Side-chain changes in a minibinder designed against a DUF4237 protein

The target is a DUF4237 domain-containing protein from an unclassified Corynebacterium, possibly a single domain of it.

Target sequence: MMKDLPEGKVLDRIGNLNGKFLGDAGDSFPMRSMHPDRPFEKYTKVVRTDKPLPDDIRVRFGEIAPAFEQPGGGTQYIFERITGIGKNGPEVELVSLQELIKLKIFRKVV

Starting minibinder: VSFDDDEDEEMVGFIDFKRRIAVLYVDNGYDEIIIYIYEDGTFSVYLKNLKRPLRKYLKRARKLAELLRERLRER

All structures and effects on binding described here come from computation, and none has been measured.

The first round tests G13E, and the predicted effect is strongly negative. Gly13, in the binder's first strand, forms a backbone hydrogen bond with the target's Ala65, whereas the variant cannot be placed reliably on the target. Glutamate could in principle make the same bond, so the likely problem is fitting a charged side chain where there was none. The starting design remains the reference.

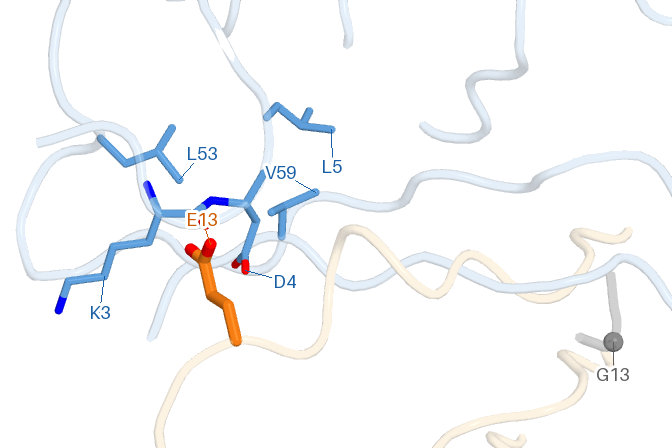
G13E laid onto the earlier pose near target Lys3, Asp4, Leu5, Leu53 and Val59, with the old residue gray, the new one orange and the target's residues blue. These views use one predicted model apiece and draw its polar contacts as dashes; some don't hold up in repeat predictions, and the text doesn't count them.

With M11W+F17P+I34L+L67F, predicted binding is essentially unchanged. Trp11 rests on target Phe68, where methionine only grazed Phe21. Leu34 settles against target Val92 and Leu94, and Phe67, in the binder's helix, adds target Pro66 to an existing contact with Ala65. However, Pro17 gives up the loop's packing on target Glu63, and binder Tyr25 loses target Ile78 and Glu80 while gaining a hydrogen bond to Lys20. Gains and losses may cancel, and no swap is kept.

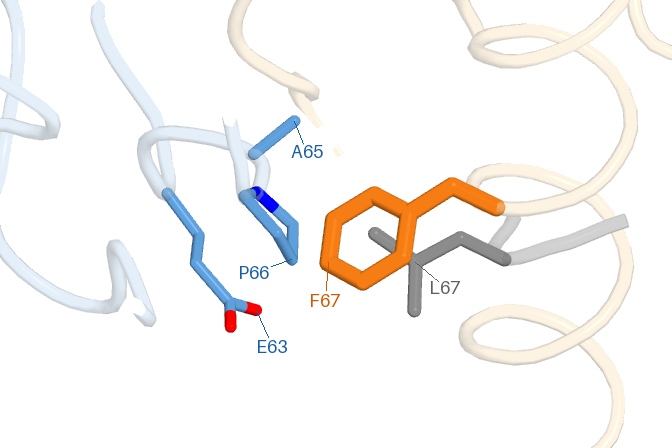
L67F beside target Glu63, Ala65 and Pro66.

V12M+I15L+I21V+Y36E is heavily disfavored by the calculation. In the reference, Val12 sits against target Phe21 and Gln76, Ile15 pairs its backbone with target Glu63, Ile21 brushes target Arg60, and Tyr36 hydrogen-bonds to target Glu80. The variant has no dependable bound arrangement. Crowding at position 12 or repulsion between Glu36 and target Glu80 could be responsible, but the swaps cannot be separated, and all are dropped.

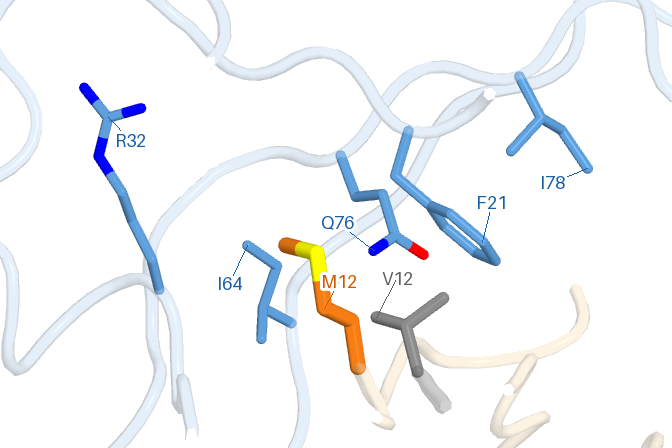
V12M among target Phe21, Arg32, Ile64, Gln76 and Ile78.

The swap R60H is predicted to be tolerated, with no real gain. The binder's Arg60, a helix residue, only skims target Ala67, and histidine makes no lasting contact. Although binder Tyr46 now leans on target Glu91, position 60 itself seems peripheral, and the reference stands.

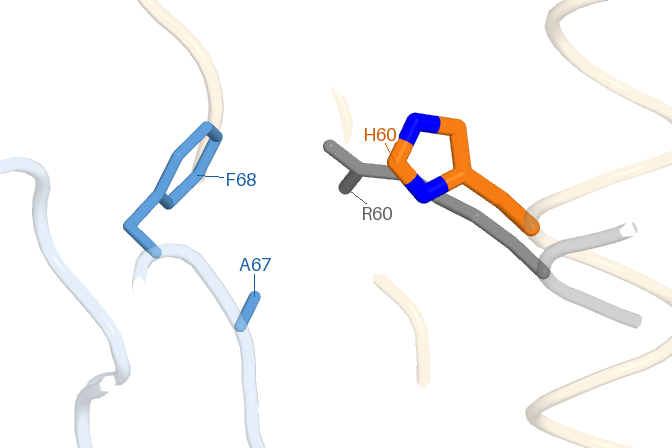
R60H near target Ala67 and Phe68.

Predicted affinity is far lower with D16M. Asp16, at the end of the binder's first strand, forms a salt bridge with the target's Arg60, and with methionine no convincing complex emerges. A neutral side chain cannot replace that charge pairing, which may matter all the more because the binder's own Arg19 lies close to the same target arginine. Aspartate stays.

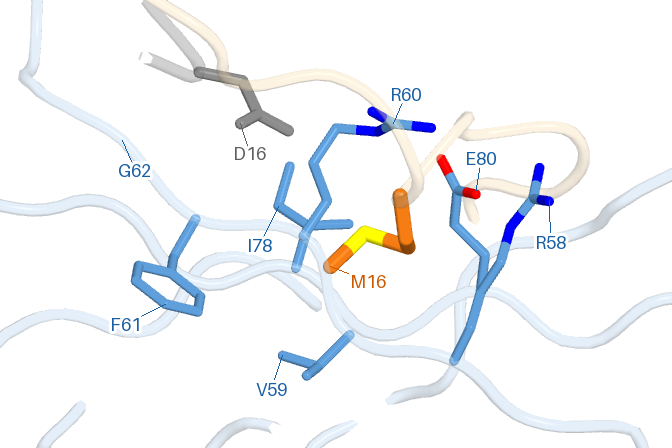
D16M laid onto the earlier pose, with target Arg58, Val59, Arg60, Phe61 and Glu80 among the residues drawn.

For F14H+D27G+K48I+L64Y, the predicted effect is severely negative, and the binding mode becomes uncertain. Phe14 normally covers target Arg60, Phe61, Gly62, Gln76 and Ile78, a patch that the more polar histidine may suit less well. The swaps at 27 and 48 remove the charges that pair with target Lys20 and Glu93, and Tyr64 enlarges a helix residue that just reaches target Ala65. No single cause can be assigned, and the set is discarded.

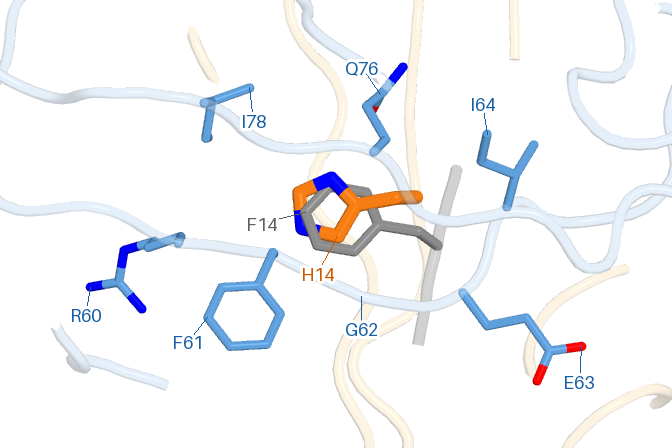
F14H with target Arg60, Phe61, Gly62, Gln76 and Ile78 among its surroundings.

V12F on its own is predicted to be very damaging. Valine fits against target Phe21 and Gln76, but the phenylalanine variant finds no well-defined position on the target. Since the side chain is still hydrophobic, size or shape is the probable cause, a reading that also fits the earlier set containing methionine here. The reference keeps Val12.

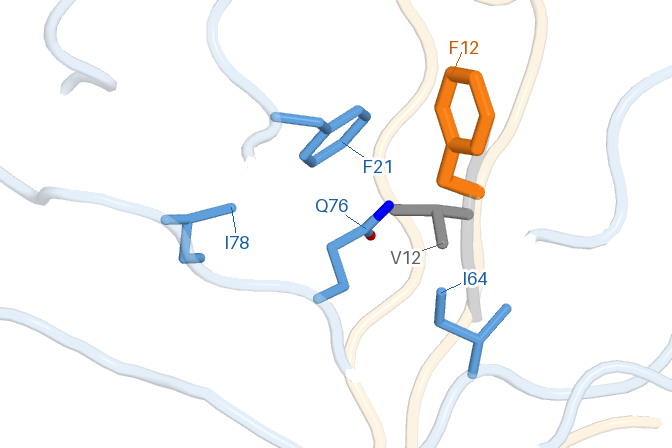
V12F among target Phe21, Ile64, Gln76 and Ile78.

The next round makes K18R, and predicted binding is improved. Position 18 lies in the loop after the binder's first strand, and neither lysine nor arginine touches the target consistently in these models. The charge is also the same, so the contacts do not explain the gain. This variant becomes the reference.

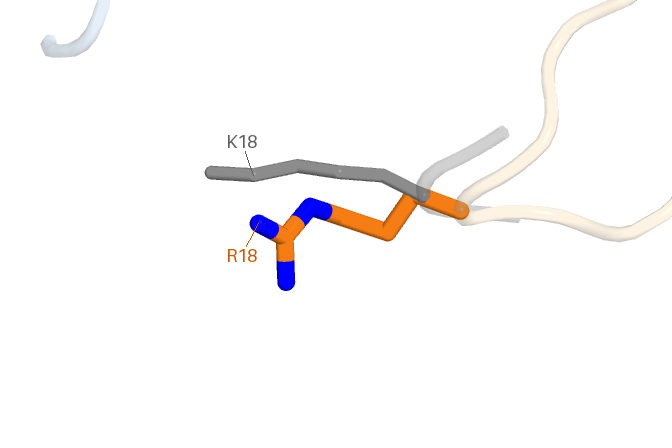
K18R, with no target residue close enough to be drawn.

E9K leaves predicted affinity about where it was. Glu9, in the loop before the first strand, has only a glancing contact with target Arg38, and lysine is just as loosely associated with target His35, Arg38 and Phe68. Binder Asp27 and Ile34 pick up packing on target Phe21 and Leu94, respectively. The charge reversal probably matters little because neither residue is firmly engaged, and it is not adopted.

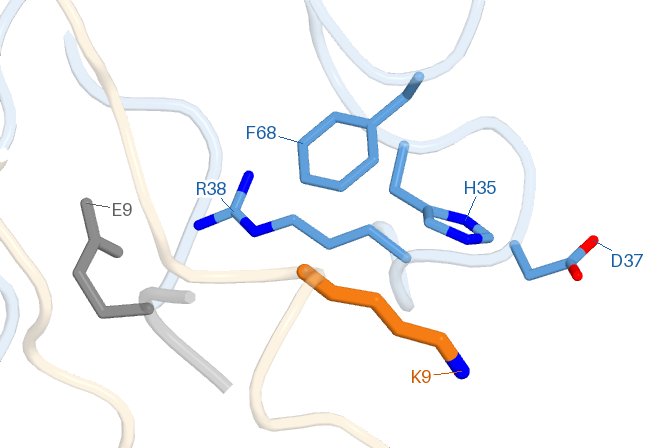
E9K near target His35, Asp37, Arg38 and Phe68, with the old binder laid onto the new pose.

The calculation strongly disfavors V12F+D27A+Y36E+L67F, giving no trustworthy complex. Ala27 cannot form the salt bridge to target Lys20, Glu36 puts an acid where tyrosine bonded to target Glu80, and Phe67 adds bulk at target Ala65. V12F, however, was already very damaging alone and may be sufficient here, so little is learned about the other swaps. None is retained.

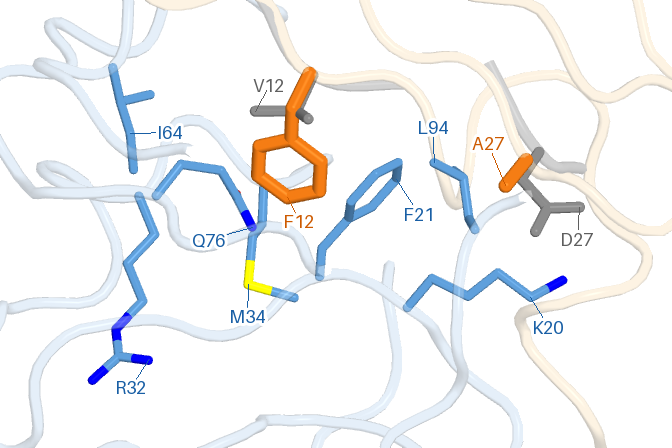
V12F and D27A, with target Lys20, Phe21, Ile64, Gln76 and Leu94 among the residues shown.

Tested alone, L64Y greatly reduces predicted binding. The binder's Leu64 makes only marginal contact with target Ala65, yet the tyrosine variant cannot be docked with any certainty. So small a contact does not account for the loss, though the larger ring might disturb how the helix sits against the rest of the binder or the target. Leucine is kept, and this swap may also explain the result for the earlier set that included it.

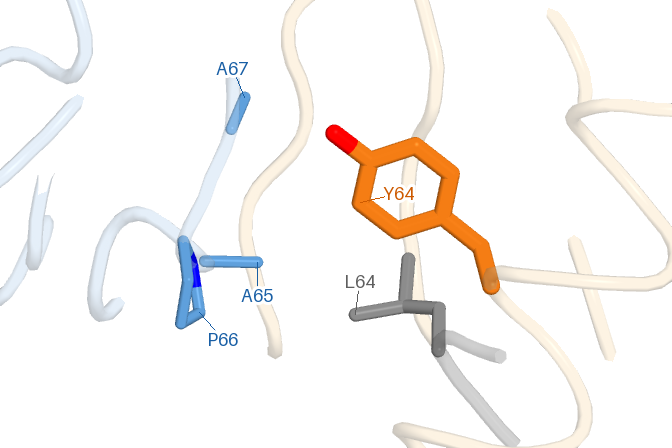
L64Y beside target Ala65, Pro66 and Ala67.

With V1L+D6K+L67V+R71A, predicted affinity is lower. Binder positions 1 and 6 stay clear of the target before and after. In the helix, Val67 only brushes target Ala65 and Pro66, where leucine sat firmly on Ala65, and Ala71 loses the salt bridge to target Glu63. These two shortened side chains are the likeliest cause, although neither is tested alone. The reference is unchanged.

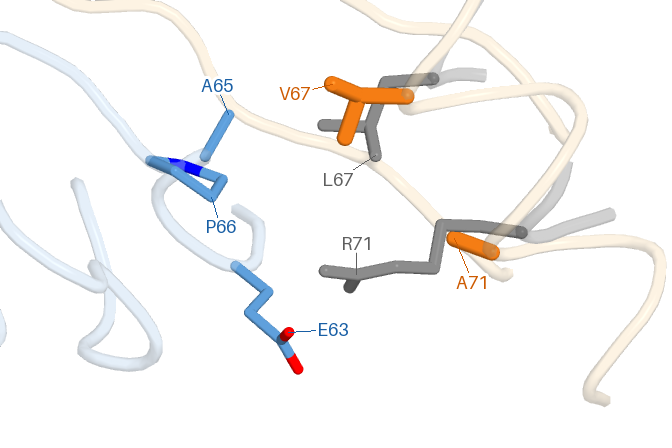
L67V and R71A opposite target Glu63, Ala65 and Pro66.

The predicted effect of F17Y+Y25E is negative. Tyr17 lies on target Glu63 just as phenylalanine did. In the second strand, Tyr25 spanned target Phe21, Ile78 and Leu94 and hydrogen-bonded to Glu80. Glu25 keeps the first two contacts and bonds to target Gln76, but loses Leu94 and Glu80. Elsewhere, binder Ile34 reaches target Leu94, while Tyr46 loses its bond to the backbone of target Asn88. An acid on a largely hydrophobic patch near another acid is a plausible liability, and the pair is set aside.

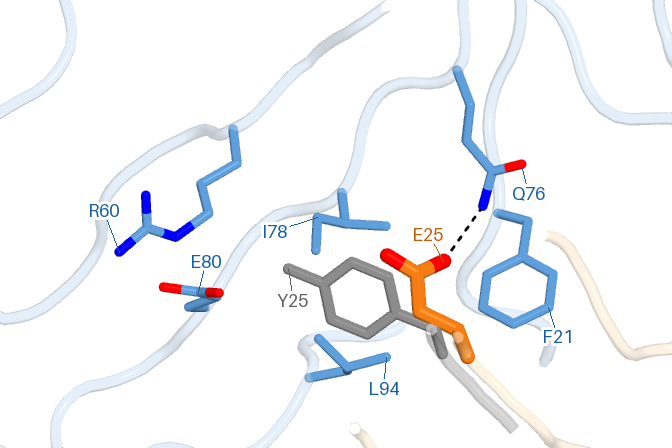
Y25E among target Phe21, Arg60, Gln76, Ile78, Glu80 and Leu94.

D16F+Y25L+R60M+L64I is predicted to be highly damaging, and no credible bound structure results. Phe16 removes the acid that pairs with target Arg60, as methionine did, and Leu25 lacks the hydroxyl that bonds to target Glu80. The helix swaps alter residues that only skim target Ala65, Ala67 and Phe68. Loss of Asp16 could be enough by itself, and none of the swaps goes forward.

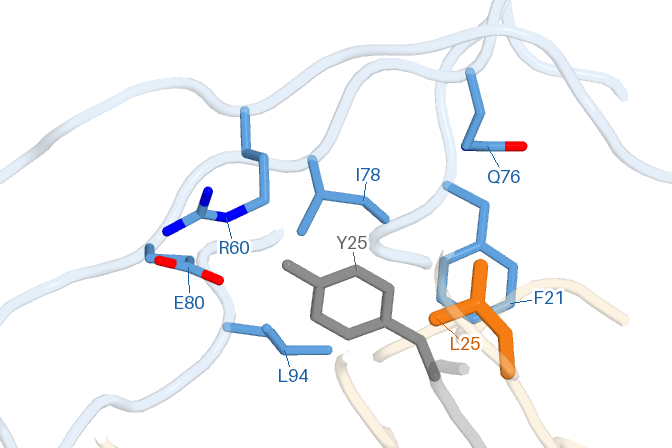
Y25L laid onto the earlier pose among target Phe21, Arg60, Gln76, Ile78, Glu80 and Leu94.

D27L+K48R is favored by the calculation. In the second strand, Leu27 gives up the salt bridge to target Lys20 but still lies against that residue, and it extends onto target Phe21 and Leu94. In the fourth strand, Arg48 preserves the salt bridge to target Glu93 and also packs against it. Added hydrophobic contact may outweigh the lost charge pair, though the credit cannot be divided between the swaps. Both enter the reference.

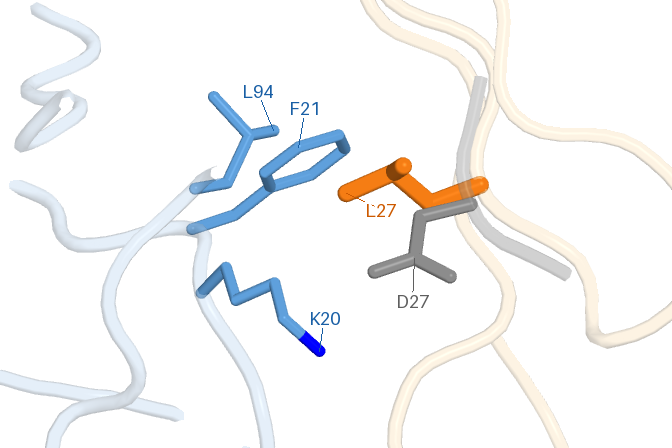
D27L with target Lys20, Phe21 and Leu94.

Y46Q gives higher predicted affinity. Tyr46, in the binder's fourth strand, rested on target Asn88 and hydrogen-bonded to its backbone, whereas glutamine bonds to the backbone of target Val92. The bond thus moves from a loop to a strand, which may be a steadier partner for it. The gain comes even though binder Tyr36 loses its hydrogen bond to target Glu80, suggesting that this bond is dispensable. Gln46 is carried forward.

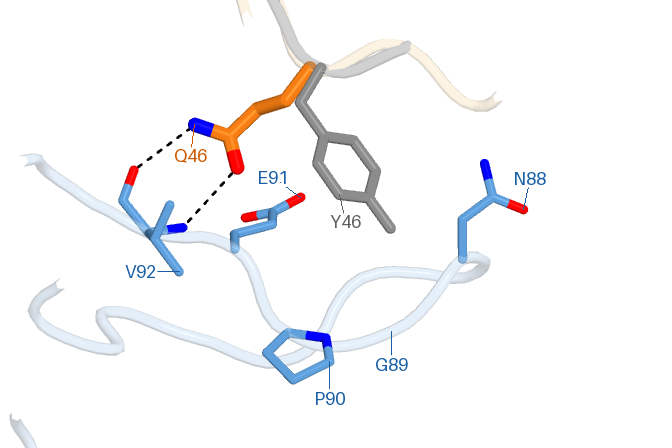
Y46Q beside target Asn88, Gly89, Pro90, Glu91 and Val92.

The combination F14I+I21E+D31S+E32L is predicted to be advantageous. Ile14 holds phenylalanine's contacts with target Arg60, Phe61, Gly62 and Gln76, losing only Ile78. Glu21 turns a faint contact with target Arg60 into a salt bridge, and binder Tyr25 now packs on that arginine too. In the third strand, Leu32 reaches target Leu94, which glutamate did not, while position 31 stays out of contact. The new charge pair and hydrophobic contact are both reasonable sources of the gain, but neither is isolated. All four swaps join the reference.

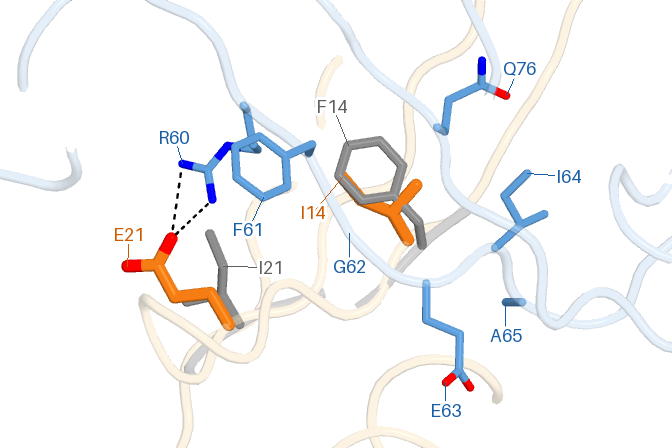
F14I and I21E along target Arg60 to Ala65, with Gln76 also drawn.

After E9N+R19H, predicted binding is practically the same. Position 9 has no stable contact with either side chain. His19 removes a positive charge from beside target Arg60 and makes little contact with it, while binder Glu7 and Arg18 gain hydrogen bonds to target Asn16 and the Val59 backbone, respectively. Relieving the repulsion might be expected to help, but binder Asp16 and Glu21 may already offset it. The swaps are not kept.

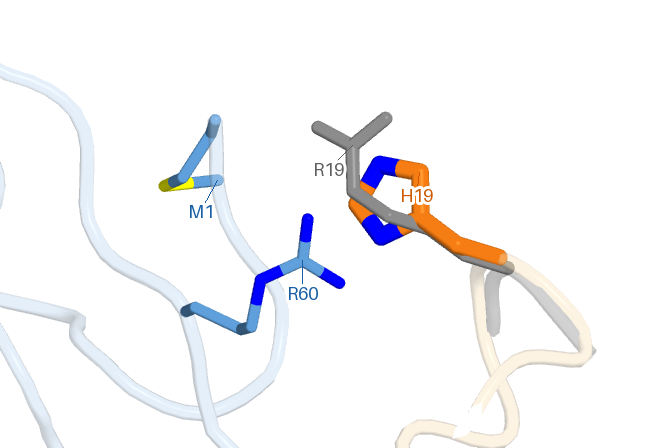
R19H near target Met1 and Arg60.

V23E has a sharply negative predicted effect. Val23, in the binder's second strand, packs against target Arg60, and the glutamate variant yields no reliable complex. Although an acid next to arginine looks attractive, binder Asp16 and Glu21 already pair with it. A third acid may crowd them and bury charge where a small nonpolar side chain fits better. Valine is retained.

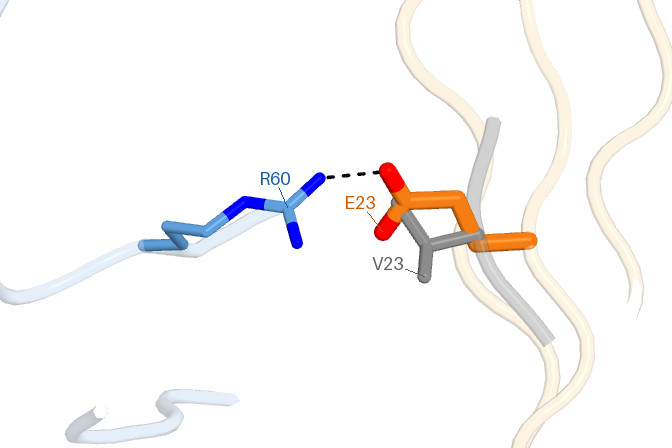
V23E next to target Arg60.

The best design overall carries F14I+K18R+I21E+D27L+D31S+E32L+Y46Q+K48R. Its predicted binding is much improved over the start, and its interface is modelled with confidence.

Final minibinder: VSFDDDEDEEMVGIIDFRRREAVLYVLNGYSLIIIYIYEDGTFSVQLRNLKRPLRKYLKRARKLAELLRERLRER

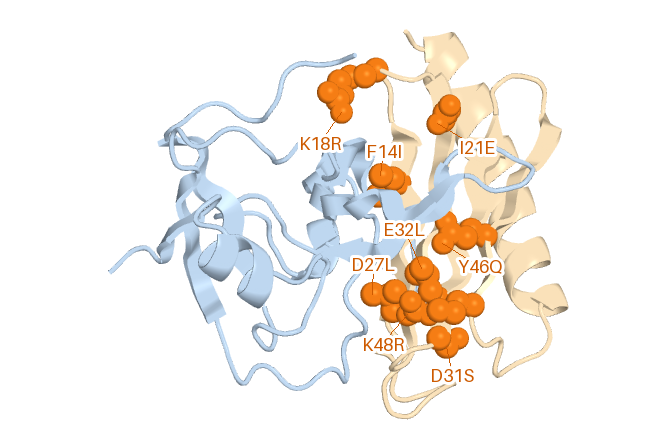
The whole final complex, with the target pale blue, the binder pale orange and the side chains that differ from the start as orange spheres.

For this target, the predictions favor a binder whose first strand pairs through the backbones of positions 13 and 15 with target Ala65 and Glu63. Along that strand they favor compact valine at 12, glycine at 13 and a hydrophobic residue at 14, where isoleucine and phenylalanine are both accommodated. Target Arg60 is best met by Asp16 and Glu21, with nonpolar Val23 packed against it.

The target patch formed by Phe21, Ile78 and Leu94 appears to suit binder Tyr25, whose hydroxyl also reaches target Glu80, together with leucines at 27 and 32. Further along, the calculations favor Gln46 for the backbone of target Val92 and Arg48 for target Glu93. In the helix they favor keeping Leu64, a sizeable hydrophobic residue at 67 against target Ala65, and Arg71 opposite target Glu63. Arg18 is also preferred, for reasons that remain unclear, although it rests on target Phe61 in the final model.

The clearest changes to avoid, each predicted to be very damaging alone, are a bulky ring at binder position 12 or 64, glutamate at 13 or 23, and a hydrophobic replacement for Asp16. Evidence from combined swaps also argues against an acid at 25 and against shortening 67 and 71 together. The swaps tried at binder positions 9, 19 and 60 make little predicted difference.